The target is Ubiquitin carboxyl-terminal hydrolase 42-like from Xenopus laevis, possibly a single domain of it: MFFCLAVTCLNCTEASDTYDQFMDIQLDIRMSNSINQALCQYVQPEQLGECSYRCSKCHQMVTALKTVTVHQPSNVLTLCLNRFDIFSNRKIKKSVAYPECLDLRCYTSEPNGTPILYNLYAVLVHAGTTCNSGHYFCYVKGPNGNWYKMNDNSVTSVDIKIVLKQEAYLLFYIRYVLFTLSFL

The starting binder is a nanobody: QVQLVESGGGSVQPGESLRLSCQASGRNIVFYSMAWYRQAPGKQRELVARITSNDITEYGDSAWGRFTISRDNTRNTVYLQMTSLNVEDTAVYYCNGILGHKGLYPGGNEYWGRGTQVTVSS

Predicted structure:
Amino acid sequence: MFFCLAVTCLNCTEASDTYDQFMDIQLDIRMSNSINQALCQYVQPEQLGECSYRCSKCHQMVTALKTVTVHQPSNVLTLCLNRFDIFSNRKIKKSVAYPECLDLRCYTSEPNGTPILYNLYAVLVHAGTTCNSGHYFCYVKGPNGNWYKMNDNSVTSVDIKIVLKQEAYLLFYIRYVLFTLSFL
Amino acid sequence: QVQLVESGGGSVQPGESLRLSCQASGRNIVFYSMAWYRQAPGKQRELVARITSNDITEYGDSAWGRFTISRDNTRNTVYLQMTSLNVEDTAVYYCNGILGHKGLYPGGNEYWGRGTQVTVSS
């Protein structure tokens, strides 16, 4: 999966794009009640410090605008909800909504293209009050489309409504291809 | 890829000053939120100072009023000026860089240096 770092000089409007690999998206949930809201904040343009950027066209220090977007999505998308402050030993226990079906298109470098659809296939949950204590368990979607809670050596069938109400730590999405691509 | 190399650590007496440097390579630090963290023996790593890509600074409680973070984008370097050092400032100091907004970044785009030792003793 690739991201695009786009930089625009606010003096001459020259744009510079850089592409690099990433494996997951780290989301700050403190100001967001859903992953959609957090992703929207993720792609917002940020103005760099006054006269902090050297523009190669202007040959001087200028103010610039920075944007980071998904450029080349992969088949697997992992979202990490930043619940742990490793320095304060506190956990953010906030409820954050996430859908079974996610369209990534509007968070990409080409936001006006066709939908890029992902299905939720796993959820990792941390149960506990602090970063250094507690227990991890997961929900996994089986091949038959049914959901299962996996907690140590226990496996139980669960309704998706339960899965979607968890205080998720990791969300695992898989891109699906519309039926027209899968037949040919 | 970003590589961060700290320098300027050493042994000093209480009340003295040190300036730490973090030399970056591979990417221009202007796009990064840069920070100094420290870890004393037996303690958790803590934030000392942060400077965002839009030049907003933040200081940890232990550093407030004594330490100053700055950057020189032409040298691709971040500094920590430490004054009025005391024994509790003895730690390994780490440089950190994150591409993007605070807490909002592509995974694998958080970088750490190997650290530099600061020792304050009489």

The site combines hydrophobic target residues, including F3, L5, V7, F22, Y42, Y53 and V68, with charged ones such as D20, D24, E46 and K66. Numbering runs sequentially along each chain rather than by an antibody scheme. Every structure and every effect on binding here is a computer prediction, not a measurement. Each mutant is built on, and compared with, the best design so far, called the template.

Problem: What happens with F31Y in CDR1 and L99K in CDR3?

Solution: Predicted affinity decreases. In the template, F31 rests against target L5, V7, L48 and Y53, and L99 against target F3 and L5. The mutant cannot be placed reliably, so its contacts are unknown. A hydroxyl and a charge plausibly suit this greasy surface poorly.

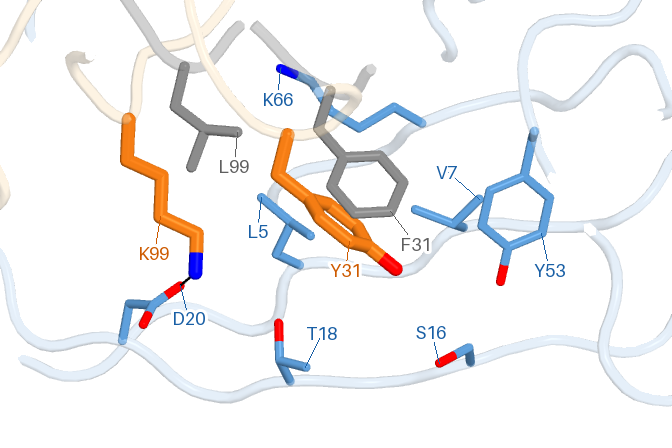
F31Y and L99K near target L5, V7, D20 and Y53, with old side chains gray, new ones orange and target residues blue. Here and below, any dashes link polar atoms that lie close in one sampled model; the text follows the consensus of the predictions, so the two can differ.

Problem: How does S53N in CDR2 fare with G103R and N109L in CDR3?

Solution: It brings a large predicted loss. Binder S53 hydrogen-bonds to target E46 and G49, G103 grazes target D28, and N109 lies against target F3. The mutant's position is again uncertain, leaving the cause unresolved.

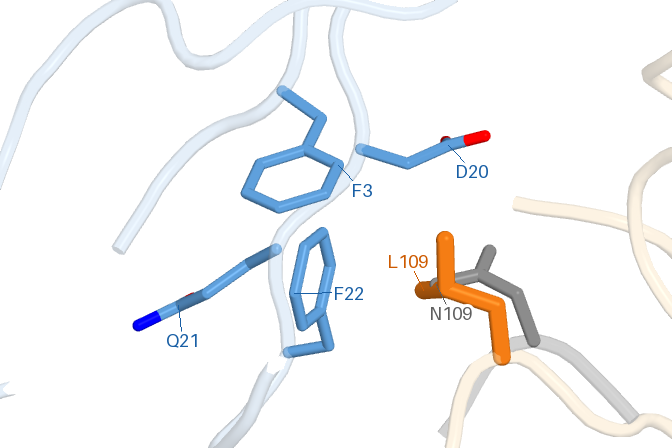
N109L beside target F3, D20, Q21 and F22.

Problem: What about E58H in CDR2 with G107H in CDR3?

Solution: The pair is predicted to improve binding and becomes the template. Binder E58 has no lasting partner, whereas H58 meets target F87. H107 trades glycine's backbone hydrogen bond to target D24 for packing against Q26. The binder also shifts, bringing its H101 to target Y42 and V68 while its S53 releases target E46. Either mutation could be responsible.

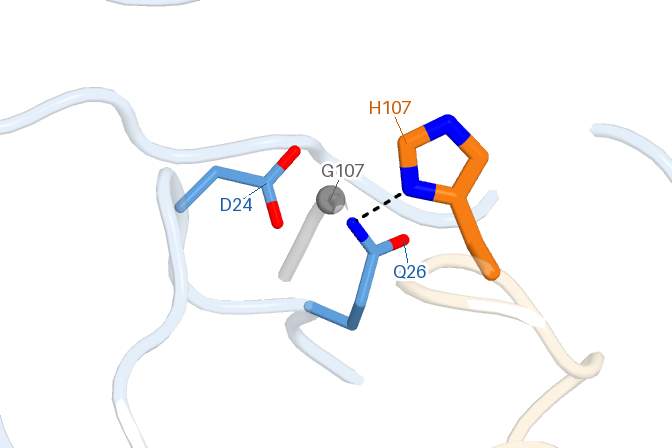
G107H near target D24 and Q26, with the old binder overlaid on the new pose.

Problem: What does adding one methyl group to CDR3, through G100A, do?

Solution: Predicted affinity increases, and A100 is carried forward. The glycine makes no stable contact, but the alanine's backbone hydrogen-bonds to target K66. Alanine allows fewer backbone conformations, so it may hold the loop in a shape that suits this bond.

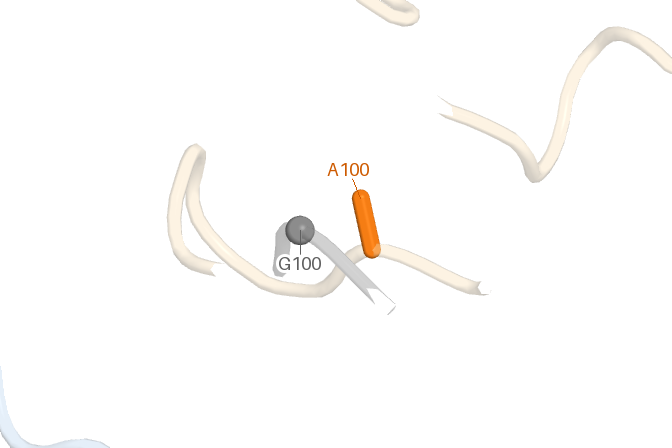
G100A, with no target residue near enough to draw.

Problem: What follows from removing a hydroxyl in CDR1 with Y32F?

Solution: Predicted binding is essentially unchanged, and the template stays. Neither ring engages the target consistently, which probably explains the indifference, although binder R27 loses a hydrogen bond to target T18.

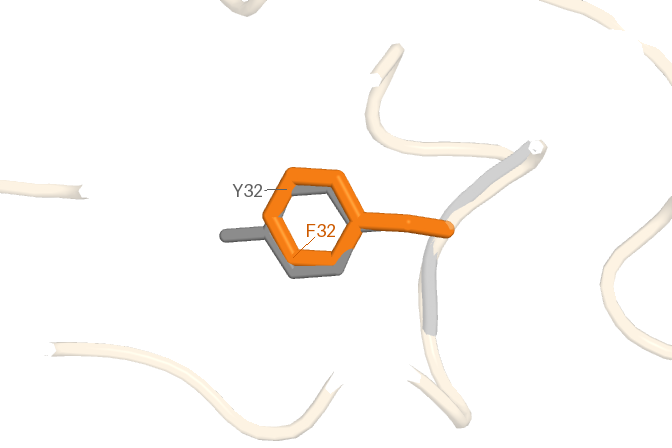
Y32F, with no target residue within drawing range.

Problem: How do L99A and H101D in CDR3 affect the complex?

Solution: They are predicted to destabilize it severely. Binder H101 sits against target Y42 and V68 and hydrogen-bonds to K66 and the Y42 backbone; D101 keeps none of this. L99 touches target D20 and F22, A99 only F22, and the binder shifts. Aspartate is probably too short and too charged to replace the ring, though L99A may share the blame.

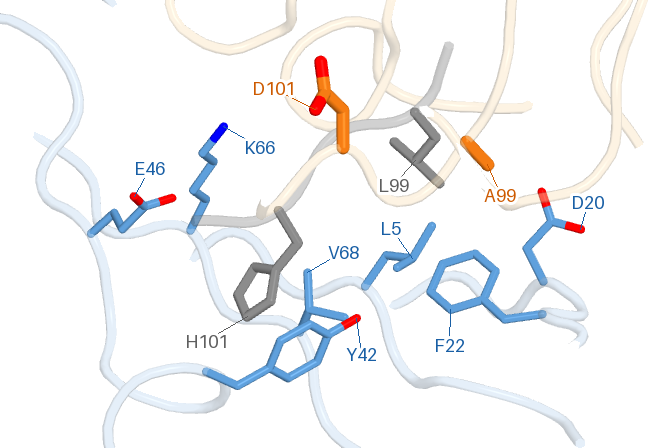
H101D and L99A among target D20, F22, Y42, K66 and V68.

Problem: What if CDR3 takes H101Y, L104W and N109D?

Solution: Predicted affinity falls steeply. In a shifted pose, Y101 lies against target F3, L5, F22 and V68 without histidine's hydrogen bonds. W104 meets target R30 and D85 in place of leucine's partners Q26, L27, D28 and N82. D109 loses asparagine's hold on target Q21 and F22. The larger rings find new surfaces, but apparently not enough to compensate.

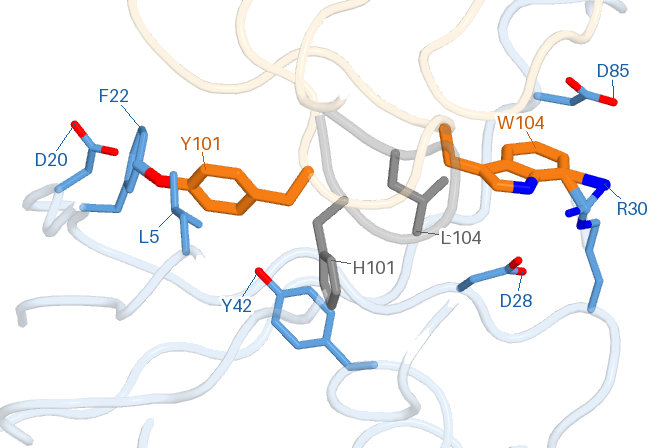
H101Y and L104W with target L5, F22, R30, Y42 and D85.

Problem: Where do F31P, L104T and H107G lead?

Solution: They lead to a large predicted loss. P31 keeps target L5, V7 and K66 but loses Y53, and T104 no longer reaches target L27 or D28. G107 gives up histidine's packing and hydrogen bonds with target M23 and D24. All three side chains shrink, so the cost may be cumulative.

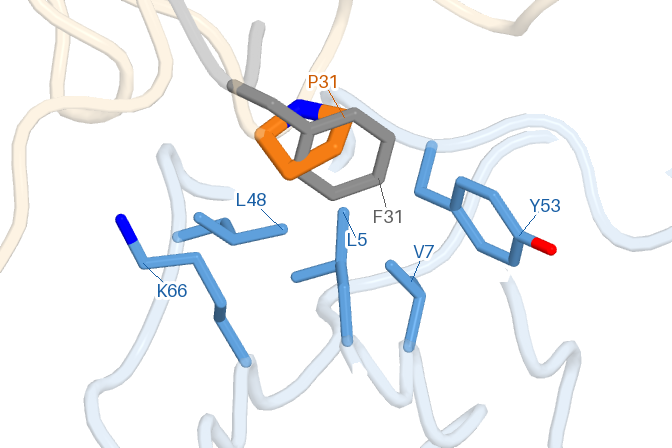
F31P facing target L5, V7, L48, Y53 and K66.

Problem: What is the effect of R27K, F31S and L99V?

Solution: They are predicted to impair binding greatly. In CDR1, K27 preserves arginine's salt bridge to target D20 but exchanges T18 for the Y19 backbone. V99 touches target L5 and F22 instead of D20 and F22. S31 only skims the patch that phenylalanine covers, making lost hydrophobic contact a plausible, though unisolated, cause.

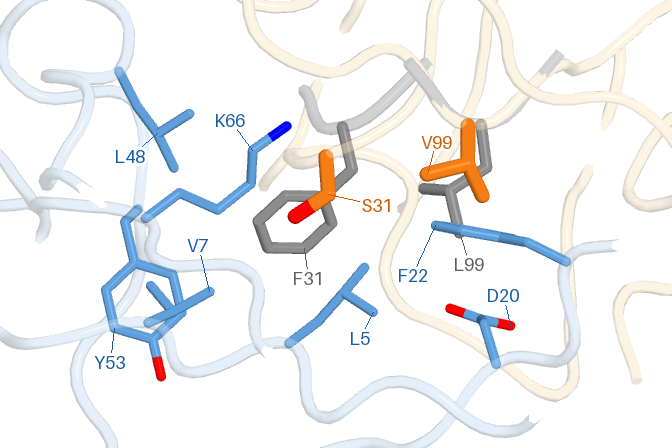
F31S and L99V near target L5, V7, D20, F22 and Y53.

Problem: What comes of three consecutive CDR3 mutations, Y105F, P106S and H107G?

Solution: Predicted affinity holds about level, and the template is retained. F105 loses target I86, while S106 keeps target F22 but not Q26. G107 drops histidine's contacts with target D24 yet preserves the backbone hydrogen bond to M23, which needs no side chain. Histidine at 107 therefore seems dispensable, at least in this combination.

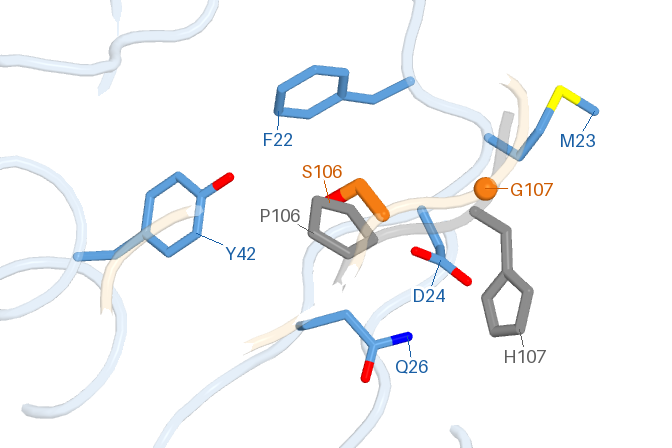
H107G and P106S alongside target F22, M23, D24 and Q26.

Problem: How does the complex respond to N28W in CDR1 and G108F in CDR3?

Solution: The result is a predicted loss. Both rings turn glancing contacts into packing, W28 with target Y53 and R54 and F108 with target M23. However, binder H107 loses its backbone bond to target M23, and P106 leaves target Q26. The added bulk may disturb CDR3 more than the new packing repays.

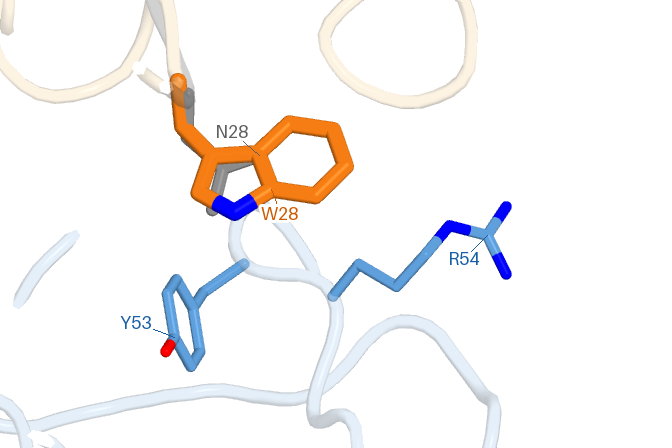
N28W next to target Y53 and R54.

Problem: What do H58N, H101Y and N109D do together?

Solution: Predicted affinity decreases sharply. N58 still meets target F87, but D109 loses target Q21 and F22. The binder shifts, and Y101 again abandons target Y42 for the surface around F3, L5 and F22. Two mutants now share H101Y, N109D and a large predicted loss, which implicates that pair without separating its members.

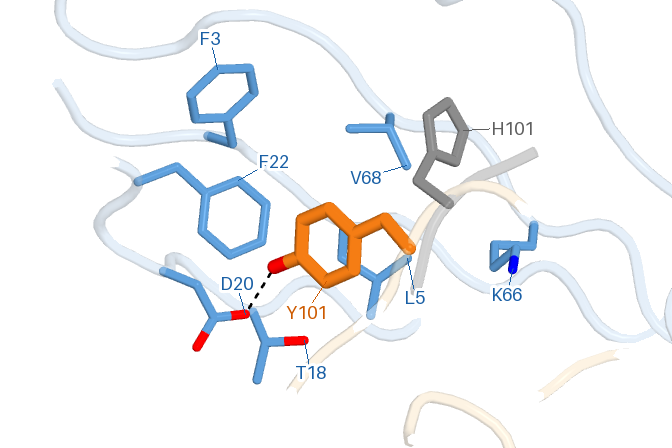
H101Y amid target F3, L5, D20, F22, K66 and V68.

Problem: How about F31E, L104F and Y105R?

Solution: This mutant is predicted to destabilize the complex greatly. E31 retains target V7 and Y53 but loses L5 and K66. F104 leaves target Q26, L27 and D28 for R30, and R105 loses target I86. The pose moves, breaking the salt bridge from binder R27 to target D20. A carboxylate on a hydrophobic patch is one likely cost.

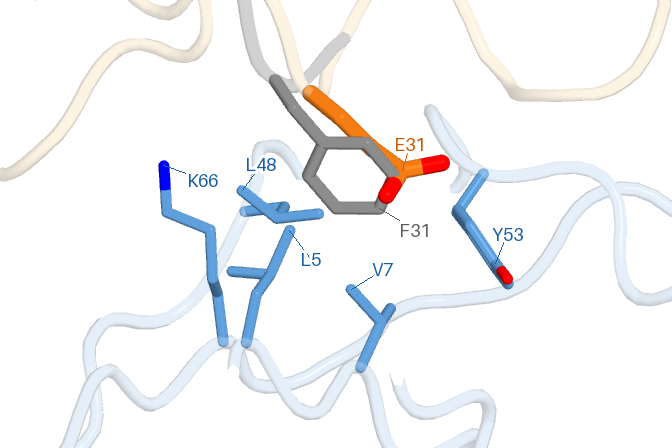
F31E with target L5, V7, L48, Y53 and K66.

Problem: What changes with R27E and Y105V?

Solution: They are predicted to impair binding. Binder R27 pairs with target D20 and hydrogen-bonds to T18, whereas E27 puts a negative charge beside that aspartate. Repulsion is the natural inference, although V105 also gives up tyrosine's contact with target I86.

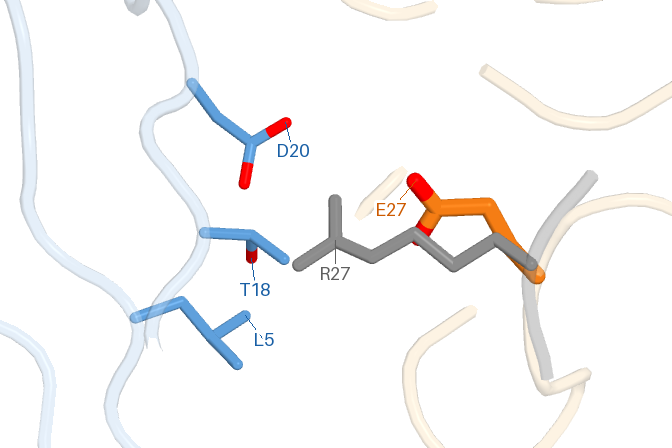
R27E near target L5, T18 and D20.

Problem: What results from F31L, R50H and P106I, one in each CDR?

Solution: There is a predicted gain, and all three enter the template. I106 settles against target F3 and V68, where proline contacts F22 and Q26. H50 meets target F87, as arginine does. L31 only brushes the patch that phenylalanine covers, but binder N28 and V30 now pack against target Y53. The new hydrophobic contacts of I106 may contribute, though no mutation is tested alone.

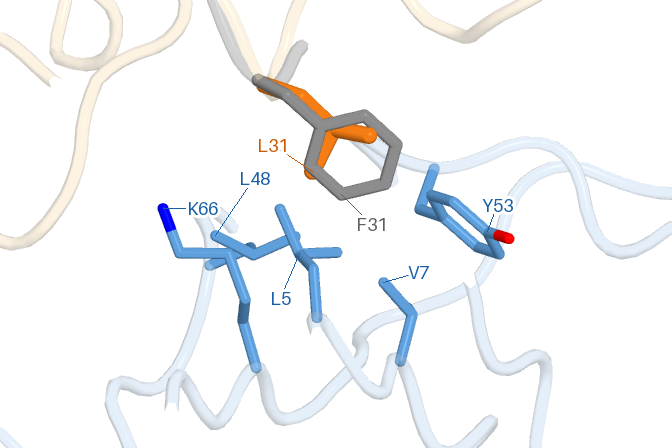
F31L opposite target L5, V7, L48, Y53 and K66.

Problem: What does T52Y in CDR2 do?

Solution: It makes no appreciable predicted difference, so the template keeps T52. The threonine has no regular partner, while Y52 lies against target I86 and F87. The contacts do not explain why this extra packing earns nothing.

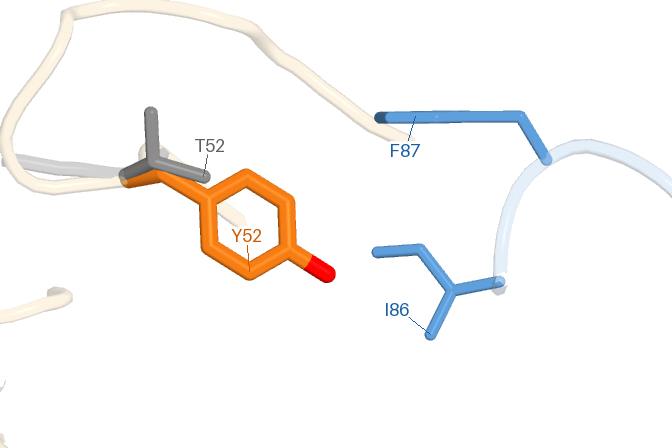
T52Y beside target I86 and F87.

The best design carries F31L, R50H, E58H, G100A, P106I and G107H, with a confidently modelled interface and a large predicted gain over the start: QVQLVESGGGSVQPGESLRLSCQASGRNIVLYSMAWYRQAPGKQRELVAHITSNDITHYGDSAWGRFTISRDNTRNTVYLQMTSLNVEDTAVYYCNGILAHKGLYIHGNEYWGRGTQVTVSS

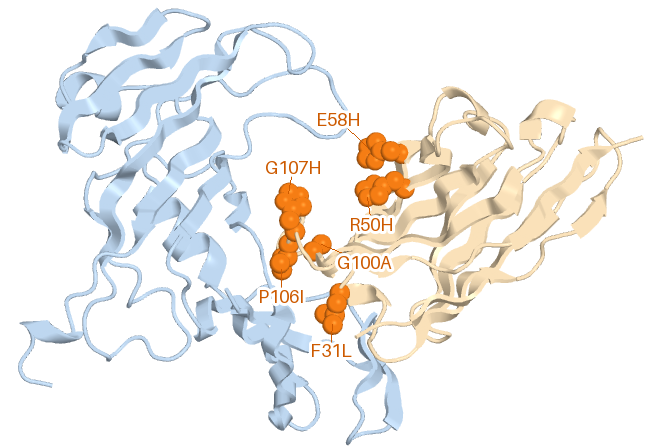
The final complex, with the target pale blue, the binder pale orange and the mutated side chains as orange spheres.

The predictions favor a binder anchored by CDR3. Alanine at 100, the only individually isolated predicted gain, offers its backbone to target K66. Histidine at 101 combines packing on target Y42 and V68 with hydrogen bonding. Around these sit aliphatic side chains: L99 on target L5 and D20, L104 on target Q26 to D28, and I106 on target F3 and V68. Binder K102, H107 and N109 add hydrogen bonds, although positions 105 to 107 tolerate some change.

In CDR1, the predictions favor arginine at 27 opposite target D20, N28 and V30 against target Y53, and leucine or phenylalanine at 31. In CDR2, histidines at 50 and 58 meet target F87.

The warnings come from combined mutations and are therefore less certain. The predictions disfavor an acid at binder position 27, polar residues or proline at 31, and the tested replacements of L99, H101, L104 and N109. They also give no reason to add large rings merely for more contact, especially where doing so costs existing hydrogen bonds.